# Fitting a two-helix minibinder to a DUF72 domain-containing protein

A tryptophan on one of the target's helices is the landmark of this site, touched by both helices of a 64-residue minibinder. The target is a DUF72 domain-containing protein from a Gammaproteobacteria bacterium. All structures and binding changes here are computational predictions, not laboratory observations.

Target sequence: MSETHSPQLKLGTIGWEQGFEADHFYPDDLPEDWRLTYLSNELDRVAIPVLALQGVDEETVEEWEEDTHEQFRFYLWATSSDTPSQVAEALEKLSPLGEKLCAVLSEQPLTLNFSTVLLQPQTLKETMGEIQLLSVGGEVAIVEAQQELSPMVMRELLERLKGQQVDTLLFVPEAGLIANLANAETISALLG

Starting binder: MSKEQIKRRKELKKELKKLVLEENKEATPEFIKQGEFTNLEVFAFRKESFGELVKEAEAMIAAV

Predicted structure:
Amino acid sequence: MSETHSPQLKLGTIGWEQGFEADHFYPDDLPEDWRLTYLSNELDRVAIPVLALQGVDEETVEEWEEDTHEQFRFYLWATSSDTPSQVAEALEKLSPLGEKLCAVLSEQPLTLNFSTVLLQPQTLKETMGEIQLLSVGGEVAIVEAQQELSPMVMRELLERLKGQQVDTLLFVPEAGLIANLANAETISALLG
Amino acid sequence: MSKEQIKRRKELKKELKKLVLEENKEATPEFIKQGEFTNLEVFAFRKESFGELVKEAEAMIAAV
Repeated sequence: MSETHSPQLKLGTIGWEQGFEADHFYPDDLPEDWRLTYLSNELDRVAIPVLALQGVDEETVEEWEEDTHEQFRFYLWATSSDTPSQVAEALEKLSPLGEKLCAVLSEQPLTLNFSTVLLQPQTLKETMGEIQLLSVGGEVAIVEAQQELSPMVMRELLERLKGQQVDTLLFVPEAGLIANLANAETISALLG
Repeated sequence: MSKEQIKRRKELKKELKKLVLEENKEATPEFIKQGEFTNLEVFAFRKESFGELVKEAEAMIAAV
């Protein structure tokens, strides 16, 4: 019996602010400082791009830790445009997250003073009909889907991720996000 | 606004965020039991419920 991973697929997004308007993800008139709490109400994971941390201070990161449920986890996503110095600076900014910061997802090889697994893409861009699969590490996949995926395409995606032992699926927020999250949850439970 | 009032509002807001998370997390079962709602419709009901709870929470914060 493995005690290291949840058997249930964890769902999340890239960020919680940009790209969410296209699908009306948040309740009308929701104050911006409630957005992360709402995301945590619906999802278990979020990845923060290094660039999104520009101008963010320590008190704000402390609030992110406090505003999410106890099993919620953050990833830091380092794209190919981020230097190792920028990633290291971002990690220091995120120190108030403590154990909630669970991994750095990196598009490039990095050497960091951080004890959590550094995940790198193994299959970068692959087209499955309406989607691009942006990144698959050992445990995490990032998907960009510009529209709602059909249930058949979603099932095929989830079966592939299960075969690769991916336990976390992150969506880039675009039109169709709500339907994709809902369908991923339902189909994943059926495959379980 | 006094330093004490600012602190009280901040603390109340954090407590209310936790409460709203707990209340909304448990809100859904009756809709599912009737089988008349898609997953998308269930999401919309939870979203609306969350929005209503936040409006109440913000009114409580503003009263402090």

That tryptophan is target Trp34. The binder's first helix runs past it, pairing lysines with target Asp33, Glu59, Glu66 and Asp67. The second helix stretches from target Ile178 and Ala182, past Glu42, to the nonpolar surface around Leu30 and Trp34. Each trial modifies the working design, meaning the best binder so far.

## 1. p.Glu26Ala/p.Glu48Lys

Binder Glu26, in the first helix, and Glu48, in the second, have no lasting contact with the target. Applied to this binder, the pair is predicted to be strongly detrimental to binding, and it is dropped.

Neither new residue engages the target, so contacts leave the loss unexplained. The glutamates might help stabilize the binder itself.

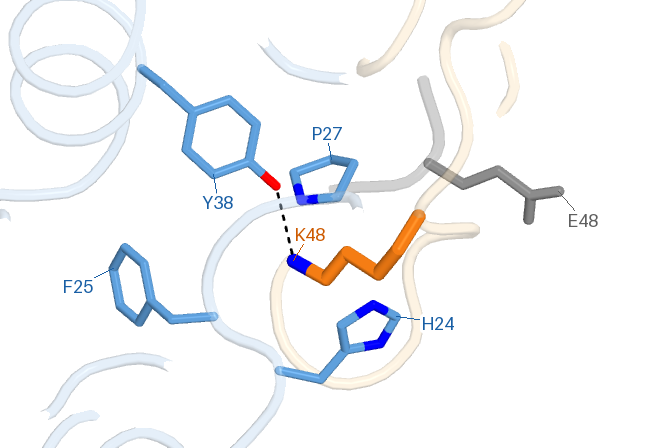
Binder p.Glu48Lys near target His24, Phe25, Pro27 and Tyr38, with the old side chain gray, the new one orange and target residues blue. Here and below, any dashes link polar atoms that lie close in one sampled model; a bond that most other predictions lack is treated as absent in the text.

## 2. p.Phe43Met

Binder Phe43, in the second helix, rests against target Phe25, Glu42 and Ile178. In silico, the replacement should raise affinity, and it enters the working design.

Met43 keeps Ile178, gives up Phe25 and Glu42, and reaches Ala182, which binder Leu40 now touches too. A flexible nonpolar chain probably fits this helical patch better than a rigid ring.

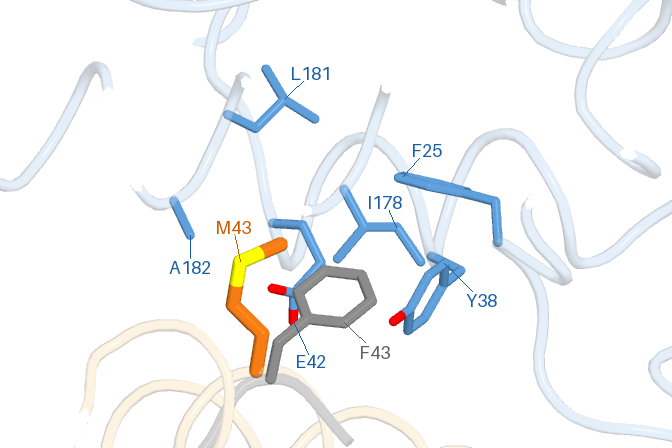
Binder p.Phe43Met among target Phe25, Tyr38, Glu42, Ile178, Leu181 and Ala182.

## 3. p.Arg46Tyr/p.Phe50His

In the second helix, binder Arg46 forms a salt bridge with target Glu42, while Phe50 nestles among target Leu30, Trp34, Thr37, Tyr38 and Asn41. According to the prediction, this variant binds far worse than the working design, and it is discarded.

The binder can no longer be placed reliably, so its new contacts are unknown. Tyrosine lacks the charge to pair with Glu42, and histidine is more polar than phenylalanine. Either or both could be responsible.

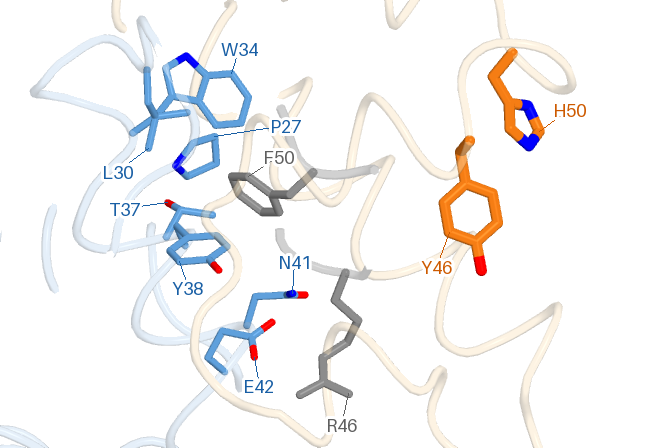
Binder p.Arg46Tyr/p.Phe50His, overlaid on the earlier pose, with target Leu30, Trp34, Tyr38 and Glu42 among the residues drawn.

## 4. p.Glu23Ile/p.Pro29Val

Binder Glu23 and Pro29, in the first helix, do not consistently touch the target. Compared with the working design, the variant shows a predicted gain in affinity, and both replacements are kept.

Ile23 and Val29 also stay off the target. Binder Leu40 loses contact with target Ile178, and binder Asn24 and Phe50 stop packing against target Asn41, none of which explains a gain. A change in the binder's own shape or stability is possible, though neither replacement can be credited alone.

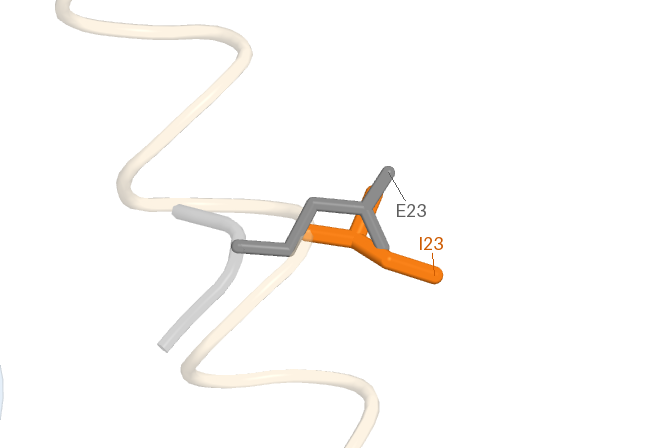
Binder p.Glu23Ile, with no target residue near enough to draw.

## 5. p.Asn24Thr/p.Asn39Asp

Binder Asn24, in the first helix, hydrogen-bonds to target Asn41. Binder Asn39, in the second, touches target Ala182 and hydrogen-bonds to Thr186. The pair is predicted to be neutral for binding and is not adopted.

Thr24 trades the hydrogen bond for packing against Asn41, which binder Phe50 also regains. Asp39 retains the asparagine's contacts but brings a negative charge near target Glu185. Small gains and losses may cancel.

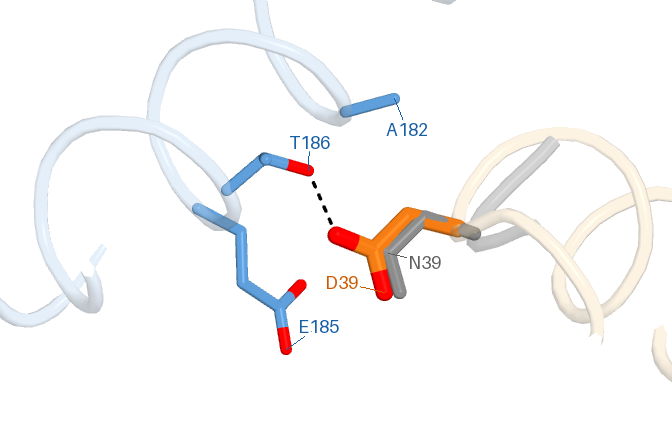
Binder p.Asn39Asp beside target Ala182, Glu185 and Thr186.

## 6. p.Glu58Val

Binder Glu58, late in the second helix, touches target Pro31 and hydrogen-bonds to Trp34, but lies near the like-charged Asp33. In silico, valine should not appreciably alter affinity, so the working design stands.

Val58 only grazes Pro31 and Trp34, while binder Leu40 and Phe50 recover their contacts with target Ile178 and Asn41. Relief from repulsion may offset the lost hydrogen bond.

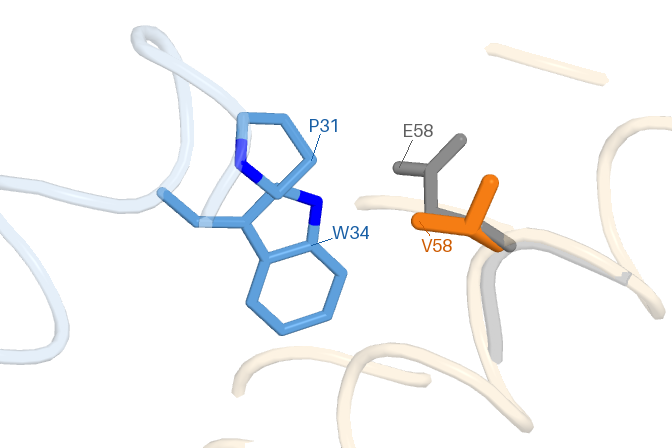
Binder p.Glu58Val next to target Pro31 and Trp34.

## 7. p.Glu58Leu

Leucine now takes the place of binder Glu58, which borders target Pro31, Asp33 and Trp34. According to the prediction, the variant binds about as well as the working design, and glutamate stays.

Leu58 leans on Pro31, but binder Val54 loses its own contact with that proline. The longer nonpolar chain seems to redistribute packing without improving it.

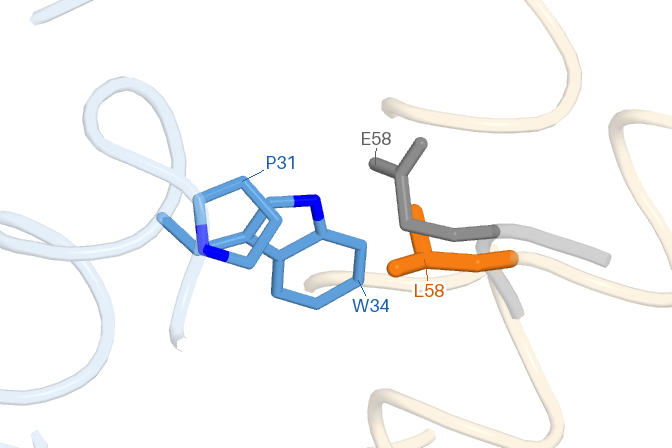
Binder p.Glu58Leu alongside target Pro31 and Trp34.

## 8. p.Gln5Lys

Binder Gln5, early in the first helix, has no regular partner on the target. Relative to the working design, the variant shows essentially no change in predicted affinity and is left behind.

Lys5 finds no partner either. Although the site is acidic, this added positive charge is presumably too distant to matter.

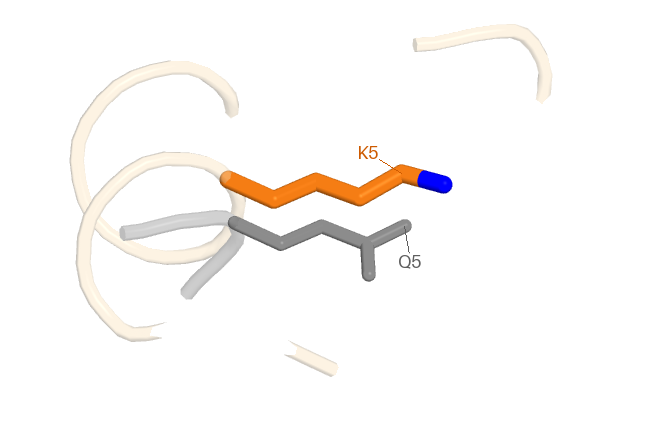
Binder p.Gln5Lys, with no target residue within drawing range.

## 9. p.Arg9Lys/p.Lys10Arg

In the first helix, binder Arg9 makes no stable target contact, while Lys10 forms a salt bridge with target Glu59. Applied together, the replacements are predicted to be neutral and are not retained.

Arg10 preserves the bridge, and Lys9 remains unengaged. Glu59 appears to accept either positive side chain.

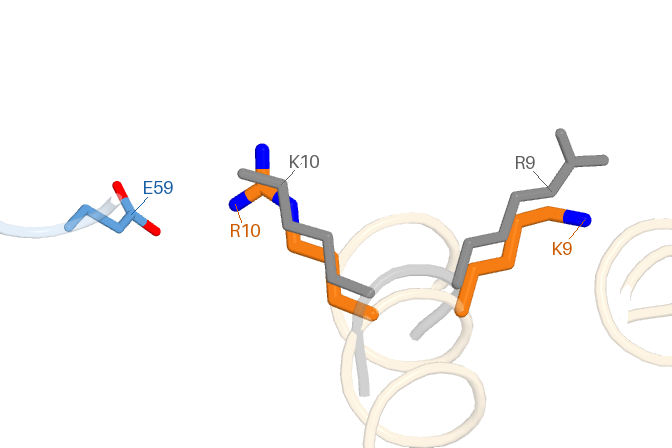
Binder p.Arg9Lys/p.Lys10Arg with target Glu59.

## 10. p.Lys14Met

Binder Lys14, in the first helix, lies against target Glu66 and forms a salt bridge with it. In silico, methionine should leave affinity about the same, and the working design keeps lysine.

Met14 maintains the packing without the charge. This bridge seems to contribute little, perhaps because water competes well for surface charges.

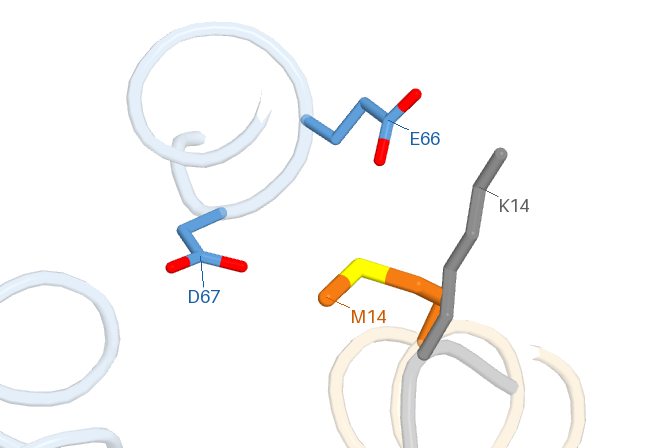
Binder p.Lys14Met near target Glu66 and Asp67.

## 11. p.Val20Ile/p.Glu58Asp

Both binder residues meet target Trp34: Val20 packs against it from the first helix, and Glu58 hydrogen-bonds to it from the second. According to the prediction, the variant binds worse than the working design, so it is set aside.

Ile20 still touches Trp34. Asp58 keeps the hydrogen bond but no longer touches target Pro31 or lies close to Asp33. Since position 58 has tolerated other replacements, crowding by isoleucine is a plausible cause, but this pair cannot establish it.

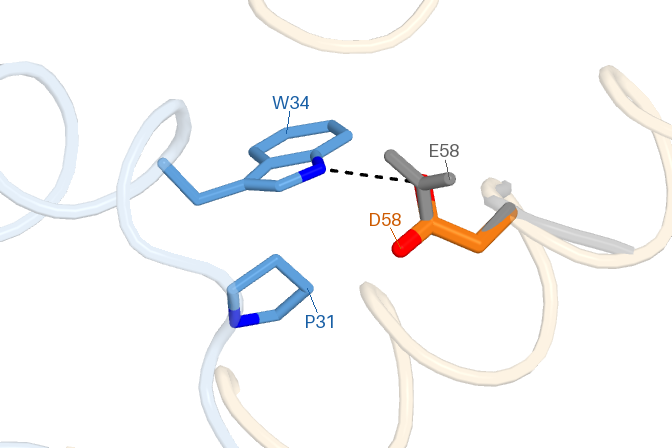
Binder p.Glu58Asp beside target Pro31 and Trp34.

## 12. p.Leu21Tyr/p.Val54Leu

Binder Leu21, in the first helix, contacts target Thr37 and Asn41. Binder Val54, in the second, covers target Leu30, Pro31 and Trp34. Against the working design, the variant shows no real change in computed affinity and is not carried forward.

Tyr21 keeps Asn41 and exchanges Thr37 for target His69, while binder Lys17 picks up Thr37. Leu54 holds the same partners as valine. There seems to be room for both larger residues, but no net reward.

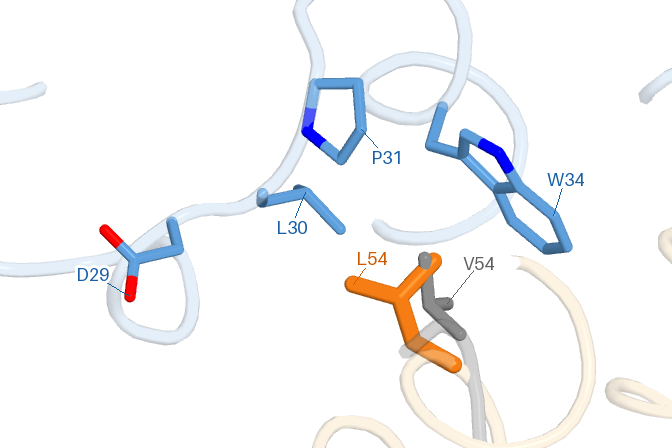
Binder p.Val54Leu with target Asp29, Leu30, Pro31 and Trp34.

## 13. p.Ser49Leu

Binder Ser49 sits in the second helix, beside Phe50, without a persistent target contact. The replacement is predicted to be beneficial for binding and joins the working design.

Leu49 does not engage the target either. Elsewhere, binder Leu40 regains target Ile178, and Phe50 regains target Asn41. Binder Asn24 switches from hydrogen bonding to packing with Asn41, and Glu58 leaves target Pro31. Similar shifts occur in neutral trials, so they hardly explain the gain. Leucine favors helices more than serine does and may steady this one.

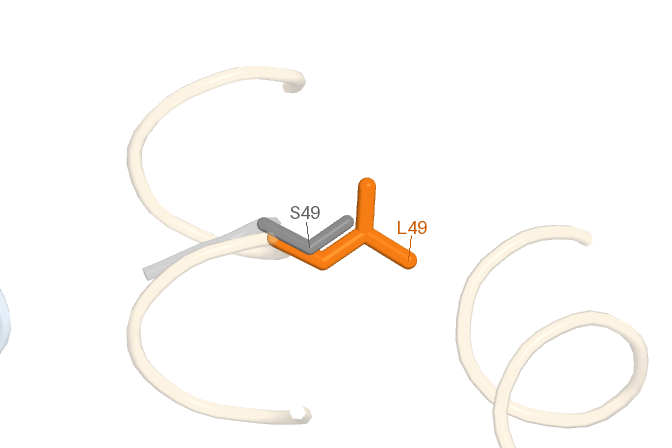
Binder p.Ser49Leu, with no target residue close enough to show.

## 14. p.Val20Phe

Binder Val20 presses against target Trp34 from the first helix. In silico, phenylalanine should lower affinity sharply, and valine is retained.

Phe20 still touches Trp34, but other contacts shift. Binder Phe50 loses target Asn41, while binder Leu21 and Lys47 reach target Thr68 and Phe25, respectively. The ring is probably too bulky and disturbs how the helices sit, a reading consistent with the milder loss in the Ile20 variant.

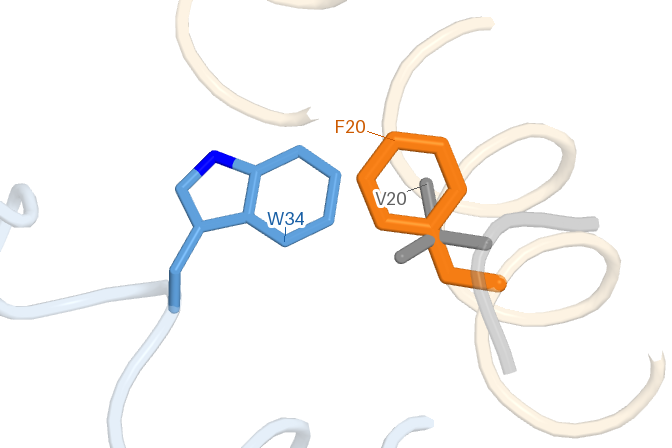
Binder p.Val20Phe against target Trp34.

## 15. p.Lys17Ala/p.Arg46Phe

Binder Lys17, in the first helix, hydrogen-bonds to the backbone of target Asp33, lies along Trp34 and Thr37, and forms a salt bridge with Asp67. Binder Arg46 pairs with target Glu42. According to the prediction, the variant binds far worse than the working design, and it is dropped.

No dependable pose emerges. Alanine cannot span lysine's reach, and phenylalanine cannot form arginine's bridge. Both variants lacking Arg46 lose their pose, which casts suspicion on that loss, but each also changes another well-connected residue.

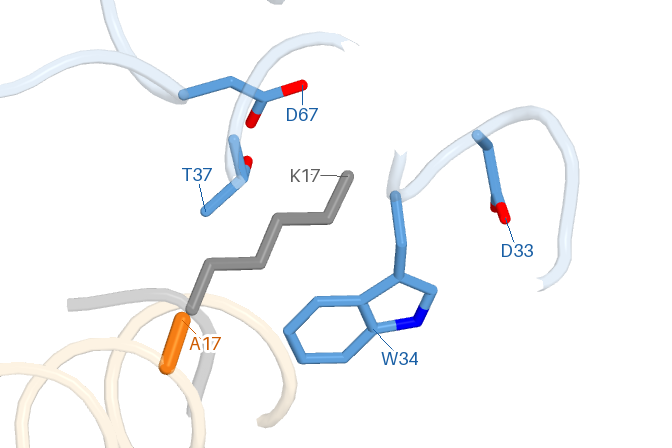
Binder p.Lys17Ala, overlaid on the earlier pose, with target Asp33, Trp34, Thr37 and Asp67.

## 16. p.Val54Ser

Binder Val54 lies over target Leu30, Pro31 and Trp34. Compared with the working design, the serine variant shows little change in predicted affinity and is not adopted.

Ser54 touches only Trp34. Giving up the loop residues Leu30 and Pro31 apparently costs little at this position.

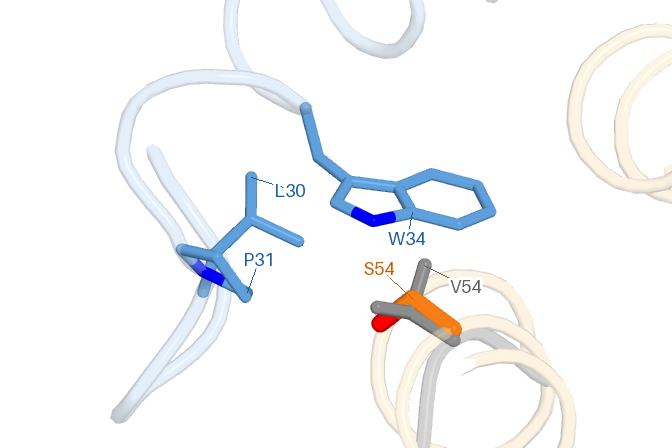
Binder p.Val54Ser facing target Leu30, Pro31 and Trp34.

## 17. p.Val54Gln

Glutamine is next to replace binder Val54 at the patch formed by target Leu30, Pro31 and Trp34. It is predicted to be neutral for binding, so valine remains.

Gln54 keeps all of valine's partners, plausibly through the nonpolar stem of its side chain. Together with the serine and leucine variants, this suggests a position tolerant of both size and polarity.

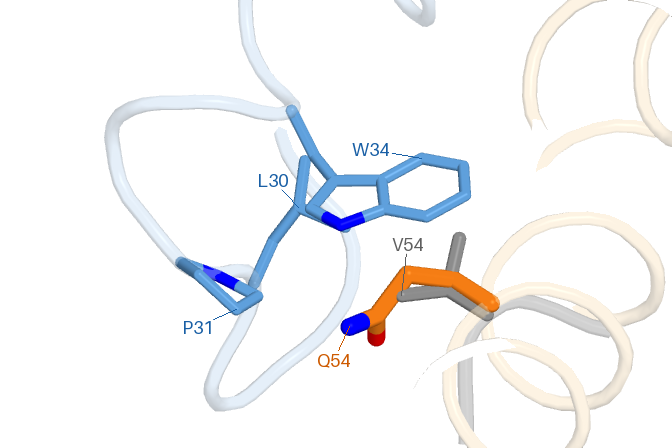
Binder p.Val54Gln over target Leu30, Pro31 and Trp34.

## 18. p.Glu58Met

In the working design, binder Glu58 hydrogen-bonds to target Trp34 and lies near Asp33. In silico, methionine should not noticeably alter affinity, and it is not kept.

Met58 settles against target Pro31 and Trp34. As with valine and leucine, losing the repulsion and the hydrogen bond together seems to be an even trade.

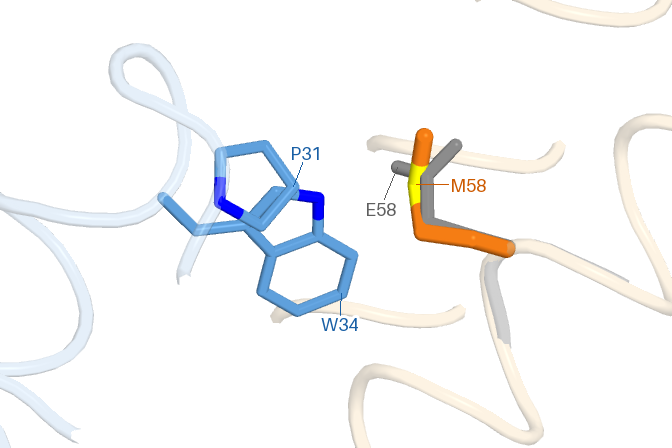
Binder p.Glu58Met by target Pro31 and Trp34.

## The final design and what the target wants

The best design comes from trial 13 and carries p.Glu23Ile/p.Pro29Val/p.Phe43Met/p.Ser49Leu. It is predicted to bind far better than the starting binder, with a confidently modelled interface.

Final binder: MSKEQIKRRKELKKELKKLVLEINKEATVEFIKQGEFTNLEVMAFRKELFGELVKEAEAMIAAV

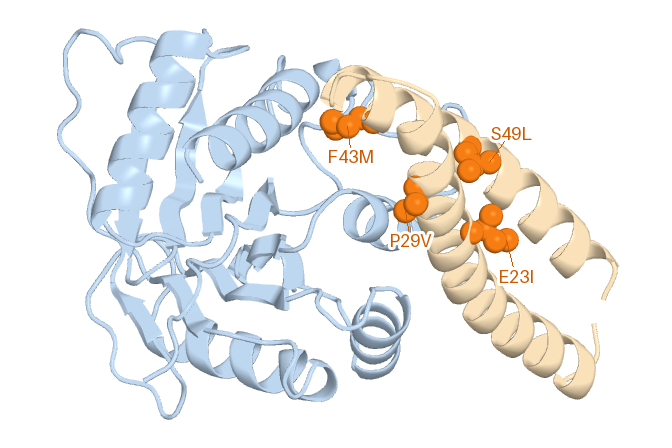
The final complex, with the target pale blue, the binder pale orange and side chains that differ from the start as orange spheres.

The predictions favor close nonpolar packing around target Trp34, with compact valine at binder position 20 and phenylalanine at 50. At target Ile178 and Ala182, they prefer methionine to phenylalanine at binder position 43, alongside Leu40. They also favor keeping the long, positive binder side chains Lys17, facing target Asp67, and Arg46, facing target Glu42. The evidence for Lys17, Arg46 and Phe50 comes only from paired replacements.

Binder positions 14, 54 and 58 look permissive, and position 10 appears to accept lysine or arginine. Positions off the interface matter too: the predictions favor Leu49 and the combination of Ile23 and Val29, possibly through effects on the binder's own fold.

They argue against a bulky residue at binder position 20, against removing Arg46 along with Lys17 or Phe50, and against p.Glu26Ala/p.Glu48Lys. That last pair shows that a residue can lack target contacts and still be risky to replace.